# Mutations in an antibody Fv modelled against a DUF1902 protein

A loop phenylalanine was the most distinctive residue of the site studied on the DUF1902 domain-containing protein from Thermodesulfatator. In the starting model, side chains from both domains of the binder, an antibody Fv, converged on it. All structures and outcomes described here were computed by structure prediction, and none was measured in an assay.

Target sequence: MELQATIWHDGKNWVVEAEGFKVEAPELDELDRKVARTIKNNPDLASKNIKRVNMYFDMMTIPQWMRQYMQHYFSRIIEIEEVK

Starting design: VH: DVQLQESGPSLVKPSQTLSLTCSVTGDSIENDFWSWIRKFPGNRLEYMGYVFNDENTFYNPSLKSRISITRDTSKNQYYLDLNSVTTEDTATYYCANLFGDYWGQGTLVTVSA VL: DIVLTQSPATLSVTPGNSVSLSCRASQSVLSRVHWYQQKSHESPRLLIKYADILQSGIPSRFRGRGRGTRFRLSINSVETEDFGMYFCQQQYTPHITFGGGTKLEIK

Binder residues carry the prefix H: (heavy chain) or L: (light chain), and target residues carry none. Numbering runs sequentially along each chain and follows no antibody scheme.

The phenylalanine, F74, and its neighbour Y73 faced the heavy chain, as did the helical residues M59, M60 and Q64. The light chain covered the strand residues Q4 to T6, E17, A18 and Y56, along with the acidic loop residues E19 and D58. Each variant was made from, and compared with, the current lead, meaning the best design up to that point.

## H:L98D

H:L98D was expected to weaken the complex greatly. The original leucine, in CDR-H3, only grazed M59, and with aspartate in its place the binder could not be positioned reliably. A carboxylate is costly to strip of water, and the methionines M59 and M60 offer it no compensating charge, which may explain so large a loss at so light a contact. The starting design remained the lead.

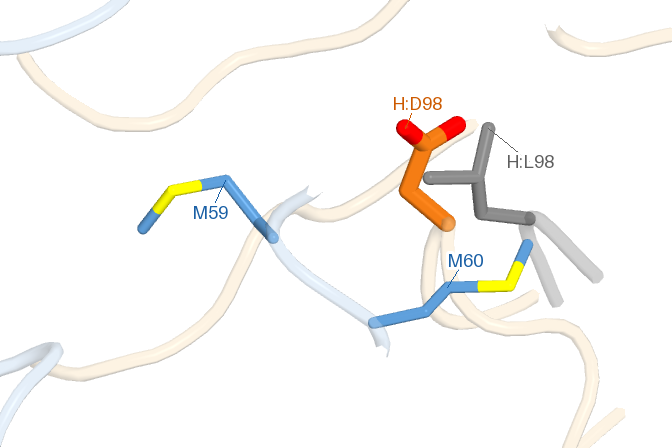
H:L98D beside M59 and M60, with the old side chain in gray, the new one in orange and target residues in blue. In every panel, a dashed line is a polar contact in that particular model; the discussion ignores those that don't recur across predictions.

## L:Y92F

With L:Y92F, the binder was predicted to hold the target more tightly than the starting design did. In CDR-L3, the tyrosine had formed a hydrogen bond to the backbone of Q4 and rested against A5. Phenylalanine gave up that bond but lay across Q4, A5, T6 and Y56. Removing the hydroxyl probably freed the ring to settle more fully onto the strands, a gain that outweighed the polar contact. This variant became the current lead.

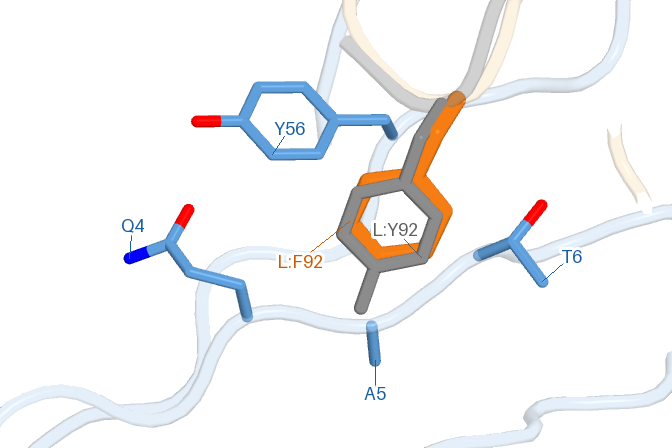
L:Y92F with target residues Q4, A5, T6 and Y56.

## L:T93N

Where L:T93N was made, predicted affinity slipped. Both threonine and asparagine lay against Y56, although the variant lost a contact elsewhere, between H:Y50 and F74. Threonine's branched side chain may have held CDR-L3 in a more suitable shape, but the local contacts did not reveal a cause. L:T93 was kept.

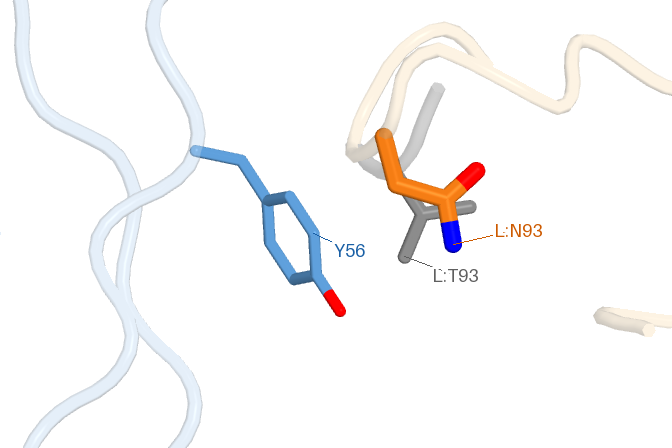
L:T93N next to target residue Y56.

## L:F92Q

L:F92Q was expected to destabilise the complex severely. The phenylalanine had spanned Q4, A5, T6 and Y56, whereas the glutamine variant yielded no trustworthy binding arrangement. A flexible, polar amide presumably could not replace the flat, nonpolar face that the ring presented to these strands. The lead was unchanged.

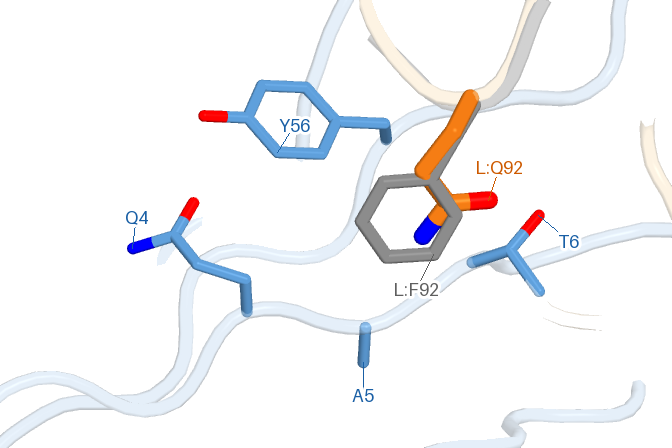
L:F92Q laid onto the earlier design's pose, with Q4, A5, T6 and Y56.

## H:N56Y

H:N56Y gave a binder modelled as looser than the current lead. In that lead, the CDR-H2 asparagine touched Y73. Tyrosine reached along the loop from Q71 to F74 and formed hydrogen bonds to the backbone of Y73 and F74, so the contacts alone did not account for the decline. A wider footprint was evidently no guarantee of a better prediction, and the asparagine stayed.

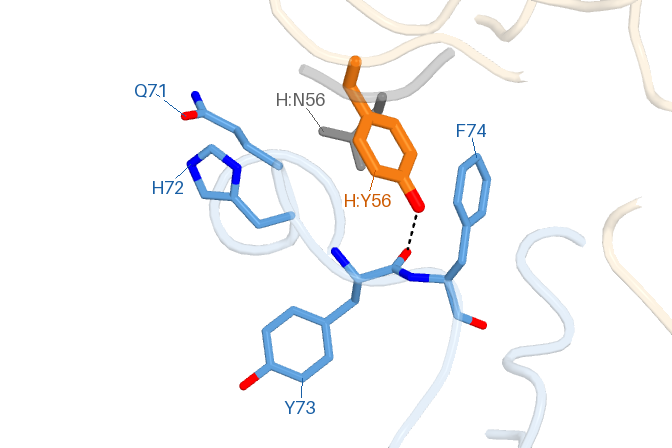
H:N56Y alongside target residues Q71, H72, Y73 and F74.

## H:N53D and L:R32G

When H:N53D and L:R32G were made together, computed affinity fell sharply. H:N53 had only brushed Y73, while L:R32 in CDR-L1 had lain against W8 and D58 and formed a salt bridge with the latter. The double mutant had no dependable docked position.

Glycine removed both the charge that complemented D58 and the long side chain that reached W8, and aspartate added a negative charge near an aromatic ring. Loss of the arginine seemed the more obvious liability, but neither mutation was examined alone. Both were discarded.

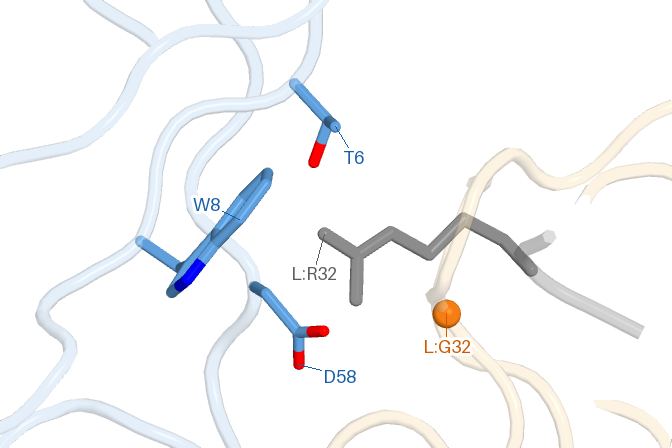
L:R32G with target residues T6, W8 and D58.

## L:F92I

L:F92I was predicted to leave the complex much weaker. The contacts of phenylalanine with Q4, A5, T6 and Y56 gave way to a model in which the binder's placement was uncertain. Since isoleucine is also nonpolar, hydrophobicity alone appeared insufficient here. Taken with the glutamine and tyrosine results, this suggested a preference for a flat aromatic ring, ideally without a hydroxyl. L:F92 was retained.

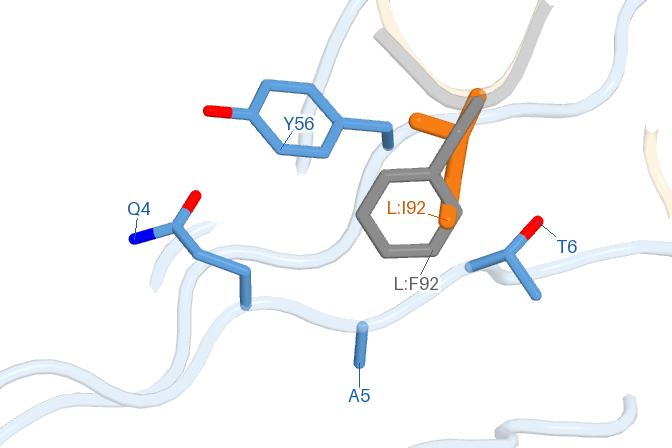
L:F92I superposed on the earlier design's pose, with Q4, A5, T6 and Y56.

## H:Y50R

The H:Y50R variant was a weaker predicted binder than the current lead. The CDR-H2 tyrosine had rested against F74, whereas arginine made no persistent contact with the target. H:F99 also lost touch with M59. A mobile, charged side chain was probably a poor substitute for one of the rings surrounding F74, and the mutation was not carried forward.

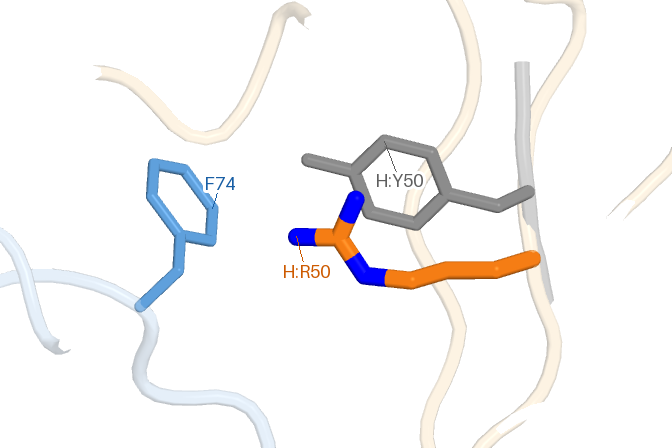
H:Y50R near target residue F74.

## H:L98Y and H:F99Y

With H:L98Y and H:F99Y introduced together, predicted affinity climbed. H:L98 had made no stable target contact in the lead, but H:Y98 reached M60. H:F99 had touched M59 and M60, and H:Y99 kept the M60 contact while forming a hydrogen bond to R67. Elsewhere, H:F33 gained contact with R67, and H:F52 with M59 and F74.

Aromatic rings associate well with methionine, and a tyrosine hydroxyl can accept a hydrogen bond from arginine, so the pair plausibly suited this partly nonpolar, partly charged helical surface. The gain could not be assigned to either mutation alone. Both joined L:Y92F in the new lead.

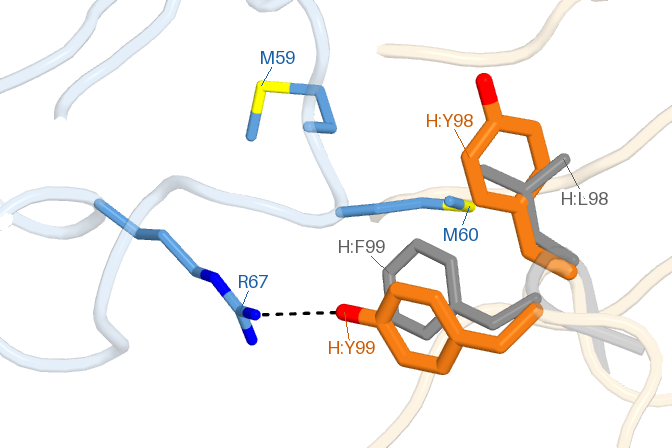
H:L98Y and H:F99Y with target residues M59, M60 and R67.

## H:F52Y and L:L30V

The combination of H:F52Y and L:L30V was expected to weaken the complex considerably. H:F52 had nestled among M59, Y73 and F74, but the tyrosine touched R67 instead. In CDR-L1, L:L30 had covered T6, E17, A18 and E19, while the shorter valine reached only E17 and A18. Y73 also lost its contact with H:F33 and its hydrogen bonds with H:N53 and H:N56.

The added hydroxyl may have displaced the heavy-chain ring from a nonpolar niche while valine left the strand surface underfilled. Their separate effects were unresolved, and neither was adopted.

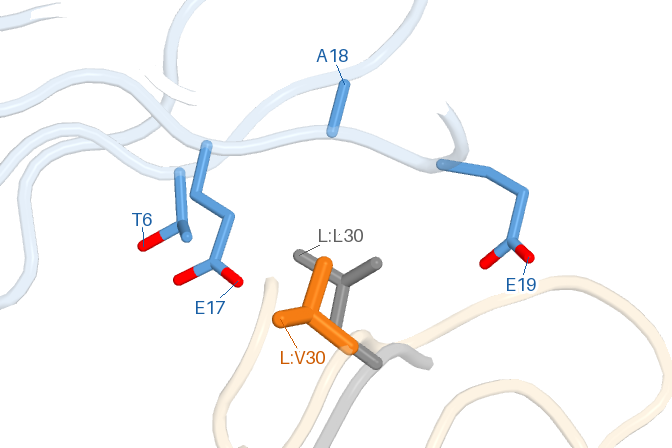
L:L30V with target residues T6, E17, A18 and E19.

## H:N31L

H:N31L produced a binder computed to grip the target less tightly than the current lead. The CDR-H1 asparagine had been only marginally in contact with Q64. Leucine lay against Q64 and Q68, and its backbone formed a hydrogen bond to R67.

The surrounding contacts shifted as well. H:D32 formed a salt bridge with R67 and H:Y98 reached M59, but H:F33 lost R67, and H:F52 exchanged M59 and F74 for R67. The new contacts may have come at the expense of a better-seated aromatic cluster. H:N31 was kept.

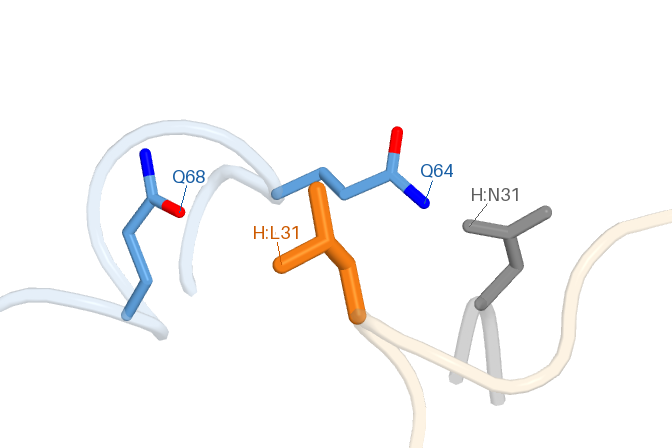
H:N31L beside target residues Q64 and Q68.

## H:F58N

Where H:F58N was made, modelled affinity dropped steeply. Asparagine still touched F74, as the CDR-H2 phenylalanine had, but H:F52 lost M59 and F74, and H:N53 lost its hydrogen bond to Y73. New contacts of H:F33 with M60, and of H:Y99 and L:R32 with D58, did not compensate. A small amide probably could neither cover F74 as a ring did nor support the neighbouring side chains. The lead stood.

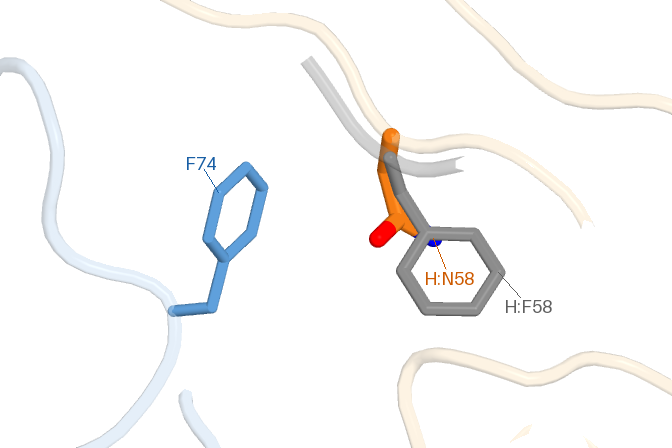
H:F58N next to target residue F74.

## L:L30R and L:H34L

L:L30R together with L:H34L was predicted to impair the complex severely. L:L30 had covered T6 and E17 to E19, and L:H34 had only skimmed M60. No credible bound arrangement emerged for the variant.

Arginine might seem a natural partner for E17 and E19, but those glutamates were already engaged by L:R67 and L:S28, respectively. It may have fitted the leucine's place poorly, or replacing the histidine may have disturbed the binder's own structure. The two possibilities could not be separated, and both mutations were dropped.

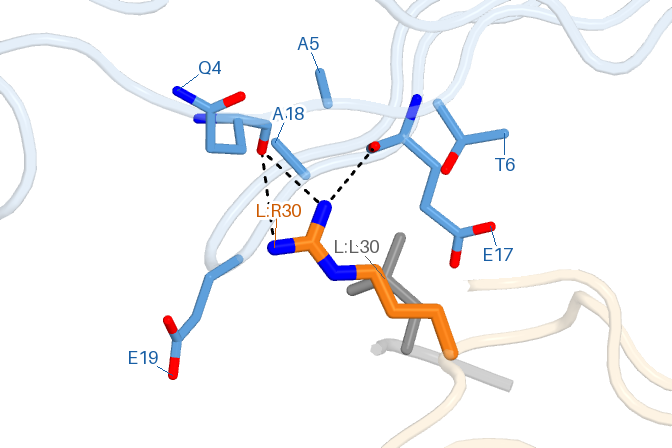
L:L30R with target residues Q4, A5, T6, E17, A18 and E19.

## H:Y98L and L:T93N

The variant carrying H:Y98L and L:T93N was a far looser predicted binder than the current lead. Restoring leucine reduced the contact with M60 to a glancing one, while L:N93 still touched Y56, as threonine had. H:F33 and H:F52 both lost Y73, and H:F52 lost M59. Contacts appeared between H:N31 and Q64, H:E55 and the target's H72, and L:R32 and D58.

The result was consistent with a useful role for the H:Y98 ring. However, L:T93N had already been unfavourable in an earlier lead, so the reversion could not be blamed alone. Neither mutation was kept.

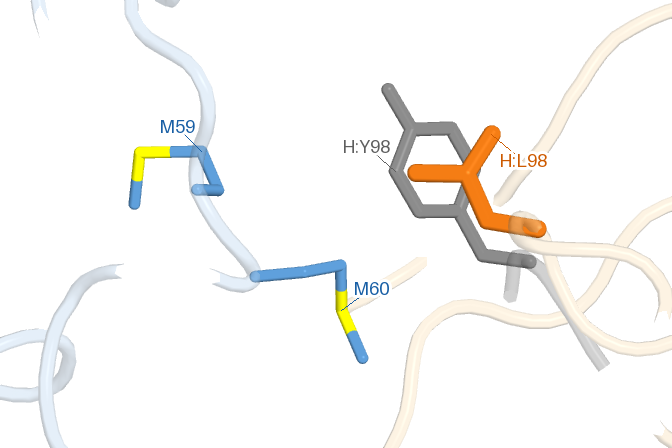
H:Y98L near target residues M59 and M60.

## L:L30E

With L:L30E, computed affinity declined drastically. The leucine had lain over T6, E17, A18 and E19, and the glutamate variant could not be placed on the target with any certainty. The mutation removed nonpolar cover and probably introduced repulsion from E17 and E19. A need for a leucine-sized nonpolar side chain would also fit the valine and arginine variants, although each of those carried a second mutation. L:L30 was retained.

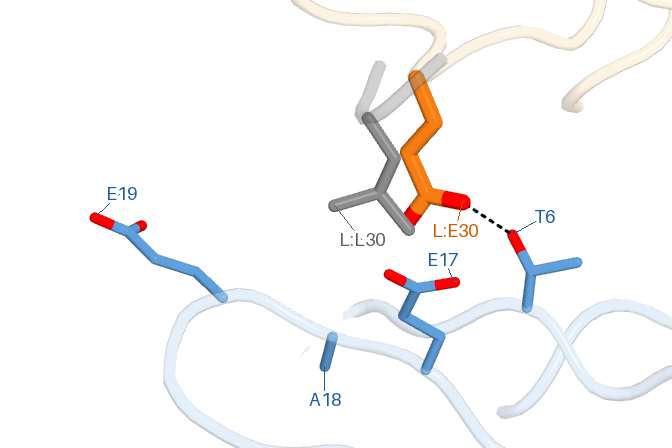
L:L30E with target residues T6, E17, A18 and E19.

## The resulting design

The best design overall combined L:Y92F, H:L98Y and H:F99Y. It was predicted to bind far better than the starting design, and its interface was modelled with confidence.

Final design: VH: DVQLQESGPSLVKPSQTLSLTCSVTGDSIENDFWSWIRKFPGNRLEYMGYVFNDENTFYNPSLKSRISITRDTSKNQYYLDLNSVTTEDTATYYCANYYGDYWGQGTLVTVSA VL: DIVLTQSPATLSVTPGNSVSLSCRASQSVLSRVHWYQQKSHESPRLLIKYADILQSGIPSRFRGRGRGTRFRLSINSVETEDFGMYFCQQQFTPHITFGGGTKLEIK

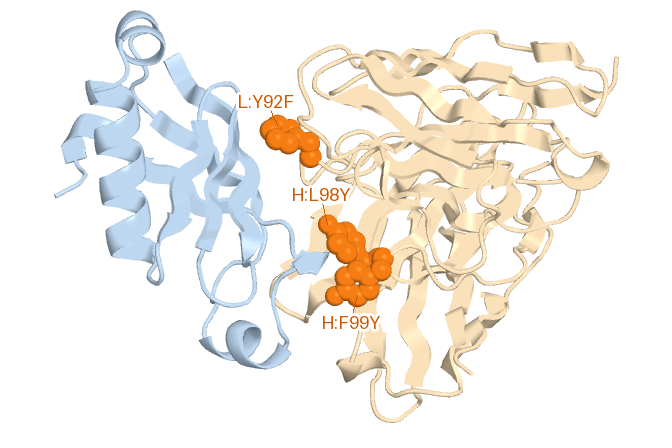
The whole final complex, with the target in pale blue, the binder in pale orange and the side chains that differ from the start as orange spheres.

## What the predictions favoured at this site

Around Y73 and F74, the predictions favoured an aromatic cluster of H:F33, H:Y50, H:F52 and H:F58, with H:N53 and H:N56 supplying hydrogen bonds. At the helical surface they favoured tyrosines at H:98 and H:99 as a pair, both against M60 and the latter bonded to R67.

On the strands, the preferred side chains were phenylalanine at L:92, threonine at L:93 and leucine at L:30. The target's acidic residues were met by L:R32 and L:Y50 at D58, L:R67 at E17 and L:S28 at E19. Of these, only L:R32 was mutated, and never alone.

The predictions argued against acidic side chains at H:98 and L:30, and against replacing the rings at L:92, H:50 and H:58 with the non-aromatic residues tried. They also disfavoured bulkier replacements for H:N31 and H:N56, despite the contacts these added. Overall, they favoured well-fitted rings and preservation of the cluster around F74 over simply touching more of the target.